The target was the IrrE N-terminal-like domain-containing protein from Lactococcus.

Target sequence: MLSKIKRLIKEIGIEIQYMDFSGNGYFGIENNTAIIFINESLDEIETSLTLLHETAHFLNGDCKKYITNHFQNDNLEFEANKYMISKVMRMLDEKYDFTPDTNYQQIIDSLNLPYHLDGVIVDEFNDIISDKFGMTPYQ

Starting minibinder sequence: MSEEEMAKEARELRKKKEAVKARIERLLKLLEEAKGDKEKEKKYRAEIAEAVGELAEINYKMMIILADALD

Computed backbone of the complex, before any changes:
């Protein structure tokens, strides 16, 4: 498990460095390189979960950088967020095969995804369900 | 999916991500050059929004691969 996770993180372009410090881990950028710092005292399970947690923070911040820095003064910031959420929800449907009873917010939370545009998420879920089943879920 | 298949997909996603980021940066330059031309501004902003959506899709595919590695 741990060796597979470390390999995959490196394949996506993130370096891992073990250190002795207070806390489980954090991420940073050094010389344009994304680095996850992991406390060397963690066991294998704690290391694996911490690596996933820090990777999620980095990848989520990567997308927000372009929206926040380049759209902040424009009417398009909301539309960019909406388009991003639509892509993510469609991908999650491909993975989890949404039904009208799917708790998609639990899936989003378990993947540590930072989406808080609840109205847009609900609208996209309803669109997906309508496309697949021709109906709107009761929630 | 096997570990080797996961690693191959992660490498391909990284390459696609680098290409999408380069496209976003190019579009941002075109948008700046189009300052004052509202039709070009609207066009480039729409293309940037689409590219950011593609970037988000790539990043979530990476996270799904990592989450599946726990299982």
């Amino acid at each position: 498990m741990l060796s597979k996770i470390k390999r995959l993180i490196k394949e996506i372009g993130i370096e891992i460095q073990y250190m002795d410090f207070s806390g489980n881990g954090y991420f940073g950028i050094e010389n344009n390189t994304a680095i996850i710092f992991i406390n060397e005292s963690l066991d294998e399970i704690e290391t694996s979960l911490t690596l996933l947690h820090e990777t999620a923070h980095f990848l989520n911040g990567d997308c927000k950088k372009y929206i926040t820095n380049h759209f902040q003064n424009d009417n398009l910031e909301f539309e960019a967020n909406k388009y991003m959420i639509s892509k993510v929800m469609r991908m999650l449907d491909e993975k989890y095969d949404f039904t009208p009873d799917t708790n998609y917010q639990q899936i989003i939370d378990s993947l540590n995804l930072p989406y808080h545009l609840d109205g847009v998420i609900v609208d996209e879920f309803n669109d997906i369900i309508s496309d697949k089943f021709g109906m709107t879920p009761y929630q | 999916m096997s570990e080797e298949e996961m690693a191959k997909e992660a490498r391909e996603l990284r390459k696609k991500k680098e290409a999408v980021k380069a496209r976003i940066e190019r579009l941002l330059k075109l948008l700046e050059e189009a300052k004052g031309d509202k039709e070009k501004e609207k066009k480039y902003r729409a293309e940037i929004a689409e590219a950011v959506g593609e970037l988000a899709e790539i990043n979530y595919k990476m996270m799904i691969i990592l989450a599946d590695a726990l299982d």

All structures and changes in binding described here were computed rather than measured.

## Design 1: position 25

The binder was modified through p.Glu25Asp, and its predicted affinity held about steady. Glu25, in the first helix, had hydrogen-bonded to the target's Tyr66, which the shorter aspartate only grazed. That bond apparently mattered little, and the starting design remained the baseline.

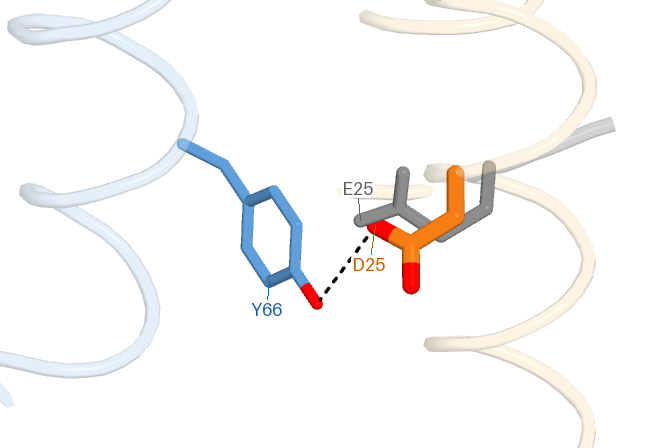
The p.Glu25Asp change beside target Tyr66, with the old side chain gray, the new one orange and the target blue. These views use one predicted model apiece and draw its polar contacts as dashes; some don't hold up in repeat predictions, and the text doesn't count them.

## Design 2: position 60

The p.Tyr60Trp variant was built from the baseline and was predicted to be neither stronger nor weaker. In the second helix, Tyr60 had rested on target Val88, Met91 and Leu113. Tryptophan kept Val88 and Met91 but traded Leu113 for Leu92 and Leu111. This hydrophobic patch seemed to accept either ring, and the change was not kept.

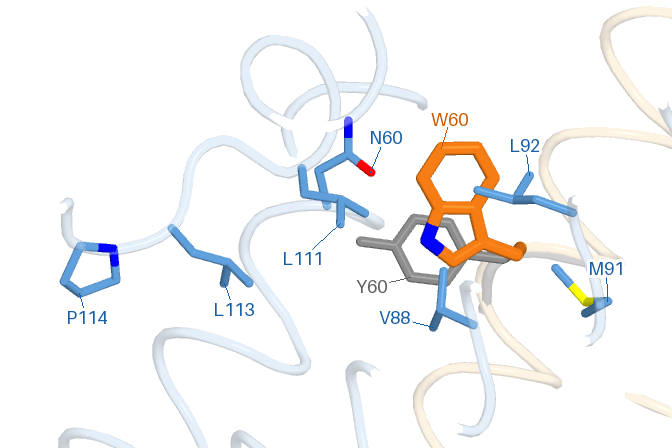
The p.Tyr60Trp change among target Val88, Met91, Leu92, Leu111 and Leu113.

## Design 3: positions 11 and 60

With p.Arg11Asn and p.Tyr60Arg together, predicted affinity dropped sharply, and the binder could not be placed reliably. Arg11 had formed a salt bridge with target Glu11, while Tyr60 had covered hydrophobic residues. Losing the bridge or putting a charge on that patch could each have been responsible. Neither change was kept.

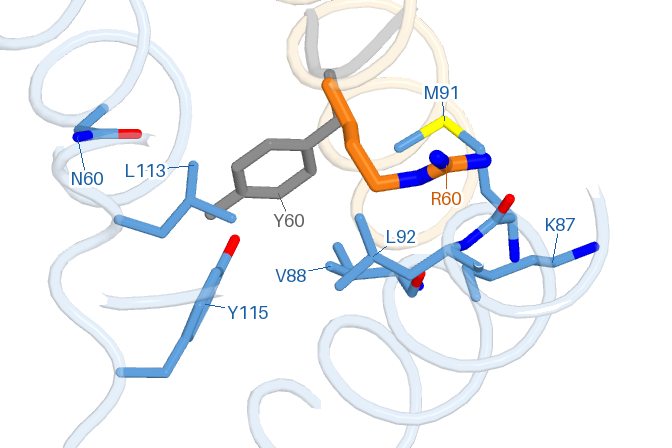
The p.Tyr60Arg change overlaid on the earlier pose, near target Val88, Met91 and Leu113.

## Design 4: position 14

For p.Arg14Glu, the computed verdict was much worse binding, with no dependable pose. Binder Arg14 had lain against target Ile12 and Gly13. Reversing its charge may have caused repulsion from the target's nearby Glu11. The baseline stood.

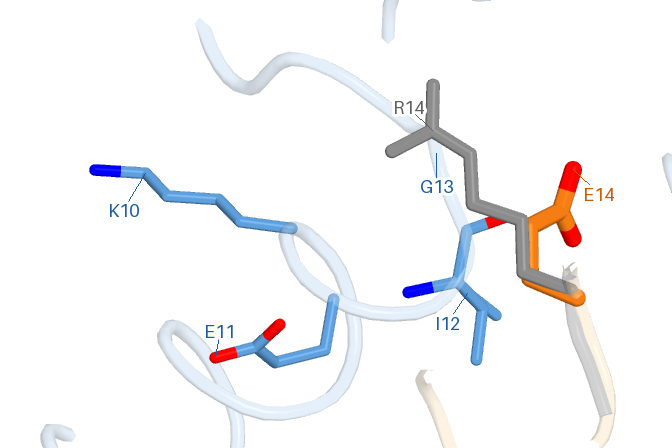
The p.Arg14Glu change overlaid on the earlier pose, near target Glu11, Ile12 and Gly13.

## Design 5: positions 52 and 53

Applied together, p.Val52Ile and p.Gly53Asn yielded a far tighter binder in the prediction, and the pose shifted. Val52 had touched target Ile67, whereas the larger isoleucine met the rings of Tyr66 and Phe71. Position 53 remained peripheral, moving from the edge of target Tyr83, Met84 and Lys87 to that of Phe71 and Asn73.

Elsewhere, binder Tyr60 gained target Glu79 and Ala80, and binder Met63 also reached Ala80, while contacts with target His70 and Leu76 from binder Leu28 and Arg45, respectively, were lost. The benefit may have come from this reseating of the second helix, and it could not be assigned to either change alone. Both entered the new baseline.

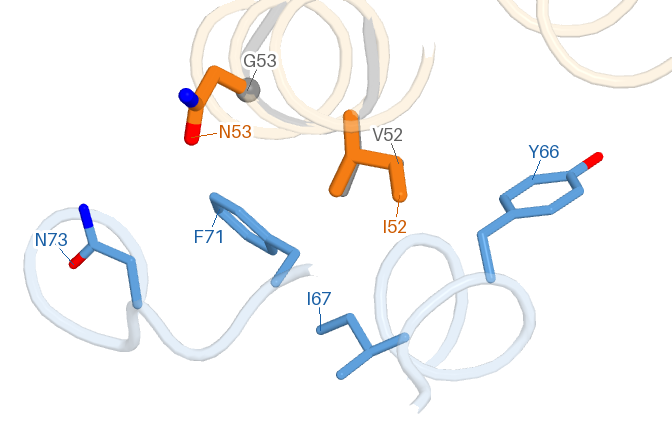
The p.Val52Ile and p.Gly53Asn changes near target Tyr66, Ile67, Phe71 and Asn73, with the old binder overlaid on the new pose.

## Design 6: position 10

The p.Ala10Arg change greatly weakened predicted binding and left the pose uncertain. Binder Ala10 had sat just off target Leu8, Glu11 and Ile12. A long, charged side chain probably fitted poorly so close to the target helix, and alanine was retained.

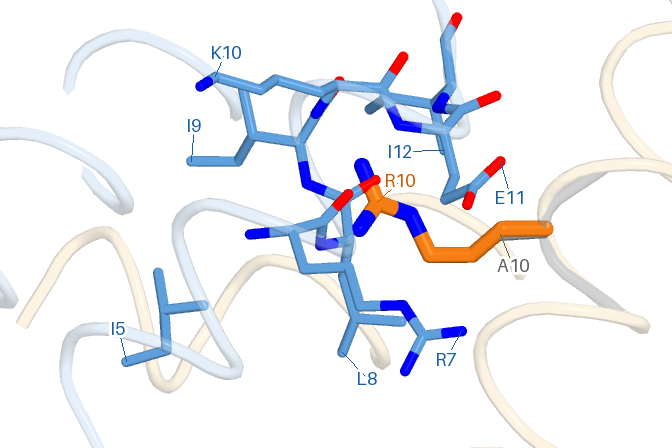
The p.Ala10Arg change overlaid on the earlier pose, near target Leu8, Glu11 and Ile12.

## Design 7: position 66

When the binder was modified through p.Leu66Arg, its predicted affinity fell steeply and no reliable complex emerged. Leu66, late in the second helix, had nestled against target Leu8, Ile9 and Thr55. Arginine likely could not replace that packing without burying a charge in a largely nonpolar site. The baseline was unchanged.

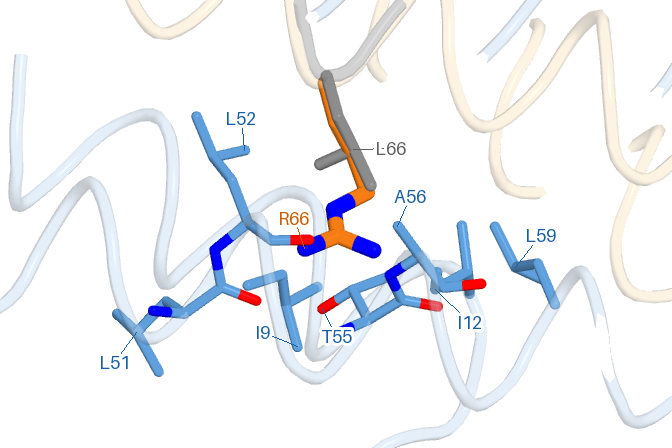
The p.Leu66Arg change overlaid on the earlier pose, near target Ile9, Leu52 and Thr55.

## Design 8: position 3

The p.Glu3Lys variant was modelled as a much weaker binder than the baseline, without a trustworthy pose. Binder Glu3 had leaned on target Lys4 and formed a salt bridge with Arg7. Lysine presumably turned attraction to this basic patch into repulsion, and the change was dropped.

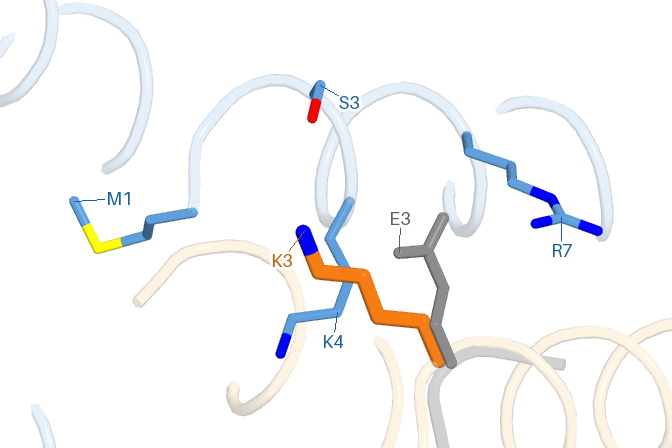
The p.Glu3Lys change overlaid on the earlier pose, near target Lys4 and Arg7.

## Design 9: position 53

Predicted affinity for the p.Asn53Ala variant went down. Asn53 had only brushed target Phe71 and Asn73, while alanine packed against Phe71. The contacts did not explain why the closer fit fared worse. Asparagine stayed.

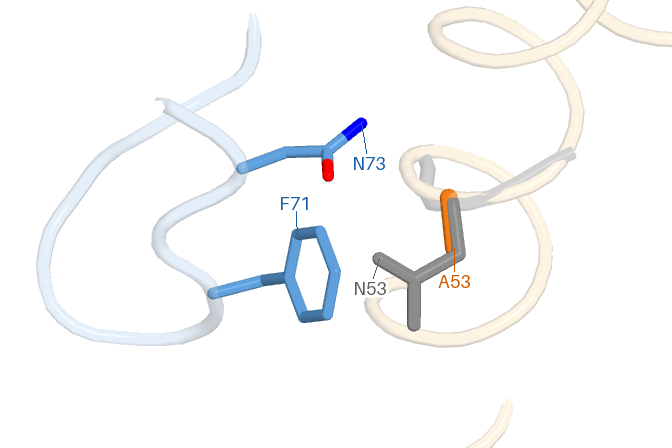
The p.Asn53Ala change beside target Phe71 and Asn73.

## Design 10: positions 14 and 53

For p.Arg14Tyr with p.Asn53Phe, the computed verdict was substantially worse binding. Tyr14 met target Ile12 and Gly13, as arginine had, but Phe53 left the vicinity of Phe71 for Ala80 and Tyr83. Binder Tyr60 returned to target Val88, and binder Leu28 lost target Tyr66. This resembled a slide back toward the starting pose, although the cause was not isolated. Neither change was kept.

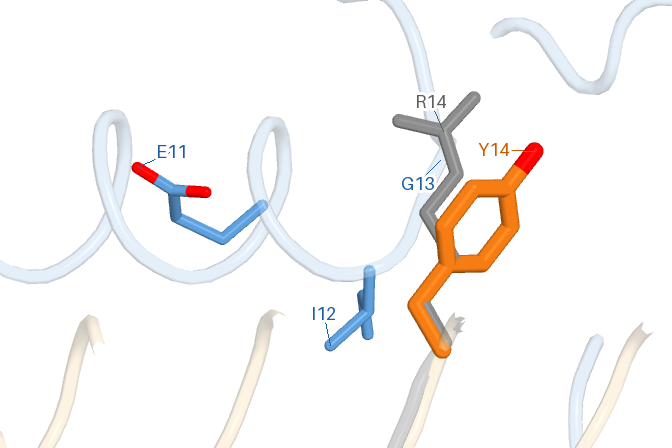
The p.Arg14Tyr change near target Glu11, Ile12 and Gly13, with the old binder overlaid on the new pose.

## Design 11: position 52

Applied to the baseline, p.Ile52Met yielded a looser binder in the prediction. Methionine reached the same target rings, Tyr66 and Phe71, while binder Ala7 lost contact with target Glu11. The stiffer, branched isoleucine may have seated the helix better, and it was retained.

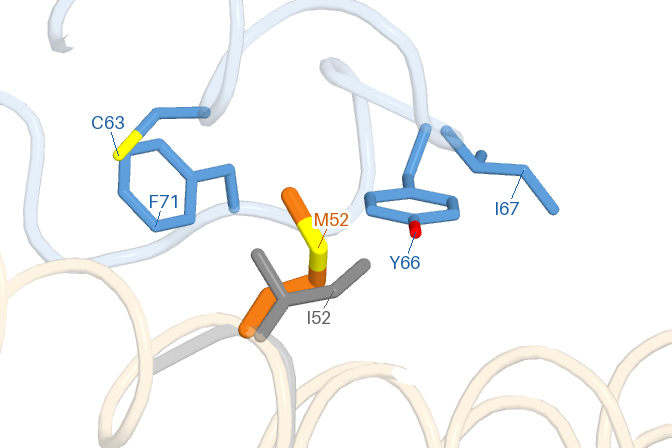
The p.Ile52Met change beside target Tyr66 and Phe71.

## Design 12: position 7

The p.Ala7Val change improved predicted binding. Ala7, in the first helix, had touched target Glu11, and valine reached Arg7 as well. Binder Leu66 also exchanged target Ile9 for Leu52. The added methyl groups plausibly filled space along the nonpolar stems of the charged target residues. This design became the baseline.

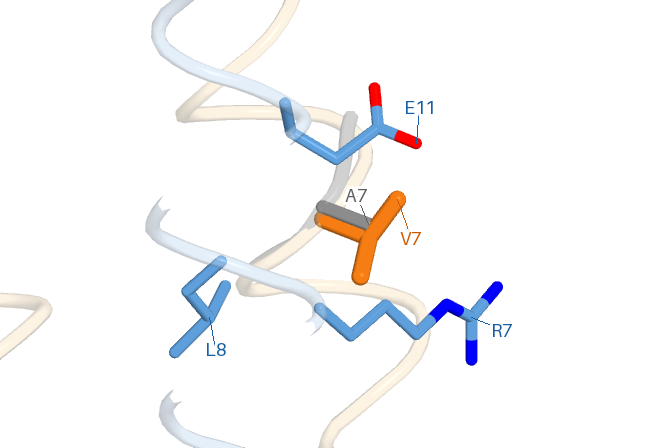
The p.Ala7Val change beside target Arg7, Leu8 and Glu11.

## Design 13: position 66

The binder was modified through p.Leu66Ala, and its predicted affinity fell markedly. Leucine had fitted against target Leu8, Leu52 and Thr55, whereas alanine scarcely reached Ile12 and Leu52. New contacts from binder Ala69 and Leu70 to target Ile5 did not compensate. Taken with p.Leu66Arg, this suggested a site needing both bulk and nonpolar character, so leucine stayed.

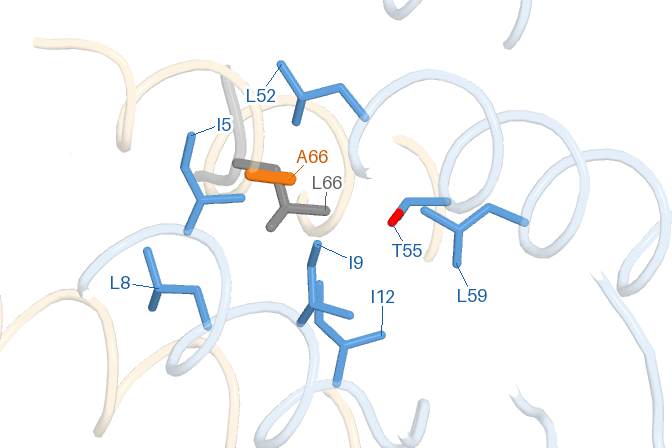
The p.Leu66Ala change among target Leu8, Ile12, Leu52 and Thr55.

## Design 14: positions 53 and 60

A variant combining p.Asn53Phe and p.Tyr60Leu was predicted to be much weaker than the baseline. Phe53 again settled on target Ala80 and Tyr83. Tyr60 had lain on target Leu76, Glu79 and Ala80, but leucine occupied the earlier site at Val88, Met91 and Leu113. Binder Asn59 also lost its hydrogen bond to target Asp62.

Both designs containing Phe53 drifted toward the starting arrangement, which cast suspicion on that ring, though it was never tested alone. Neither change was carried forward.

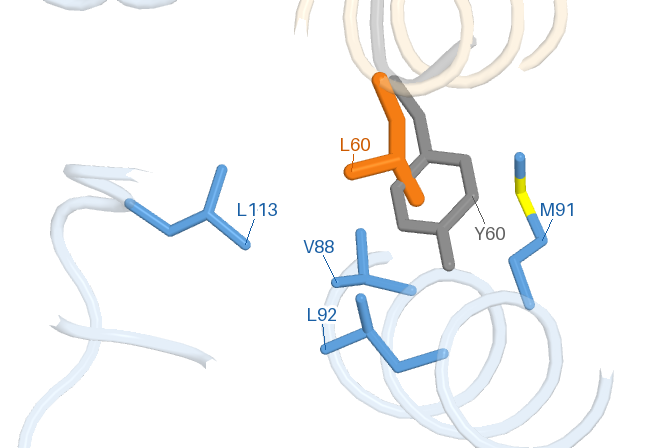
The p.Tyr60Leu change near target Val88, Met91 and Leu113, with the old binder overlaid on the new pose.

## Design 15: position 28

Predicted affinity for the p.Leu28Gln variant stayed about the same. Leu28 had rested on target Tyr66, and glutamine made only glancing contact. Binder Lys21 came to lie against that ring, perhaps offsetting the loss. The baseline kept leucine.

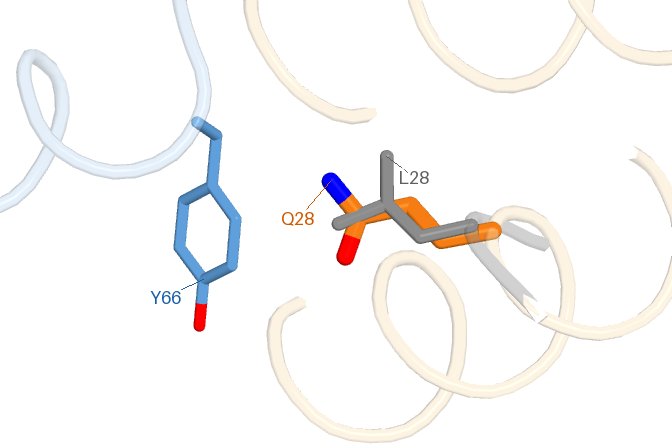
The p.Leu28Gln change beside target Tyr66.

## Design 16: position 70

For p.Leu70Trp, the computed verdict was far poorer binding. Near the binder's C-terminus, Leu70 had sat among target Met1, Leu52, Lys87 and Val88. Tryptophan kept Met1 and Leu52 but otherwise turned to Ser48, Leu49 and Met91. Binder Asp71 lost its packing on target Lys87, and the hydrogen bond from binder Asn59 to target Asp62 disappeared. The ring was probably too large to leave the helix in place, and it was not kept.

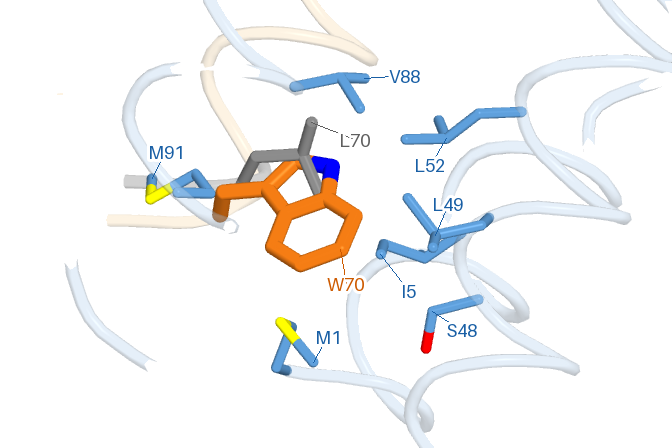
The p.Leu70Trp change among target Met1, Ser48, Leu49, Leu52, Val88 and Met91.

## The resulting binder

The best design overall was design 12, carrying p.Ala7Val, p.Val52Ile and p.Gly53Asn. It had a confidently modelled interface and was predicted to bind far better than the starting design.

Final sequence: MSEEEMVKEARELRKKKEAVKARIERLLKLLEEAKGDKEKEKKYRAEIAEAINELAEINYKMMIILADALD

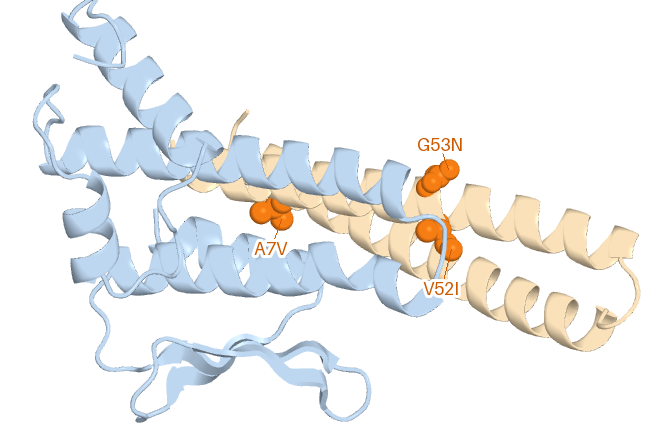
The final complex, with the target pale blue, the binder pale orange and the side chains that differ from the start as orange spheres.

## What the target favored

On the binder's second helix, the predictions favored medium-sized aliphatic side chains: leucine at 66 against target Leu8, Leu52 and Thr55, leucine at 70 against Met1, Leu52 and Val88, and isoleucine at 52 against Tyr66. Asparagine was preferred to alanine at 53. The best pose put binder Tyr60 over target Leu76, Glu79 and Ala80, with binder Asn59 hydrogen-bonded to target Asp62.

On the first helix, the predictions favored an acidic residue at 3 facing target Lys4 and Arg7, valine at 7, a small residue at 10 and arginine at 14. Binder Arg11 paired with target Glu11, but its contribution was not isolated. Positions 25 and 28 tolerated looser contact with target Tyr66.

The predictions argued against reversing the charge at 3 or 14, placing arginine at 10 or 66, shrinking 66 to alanine, using methionine at 52 and enlarging 70 to tryptophan. Less certainly, they also disfavored phenylalanine at 53.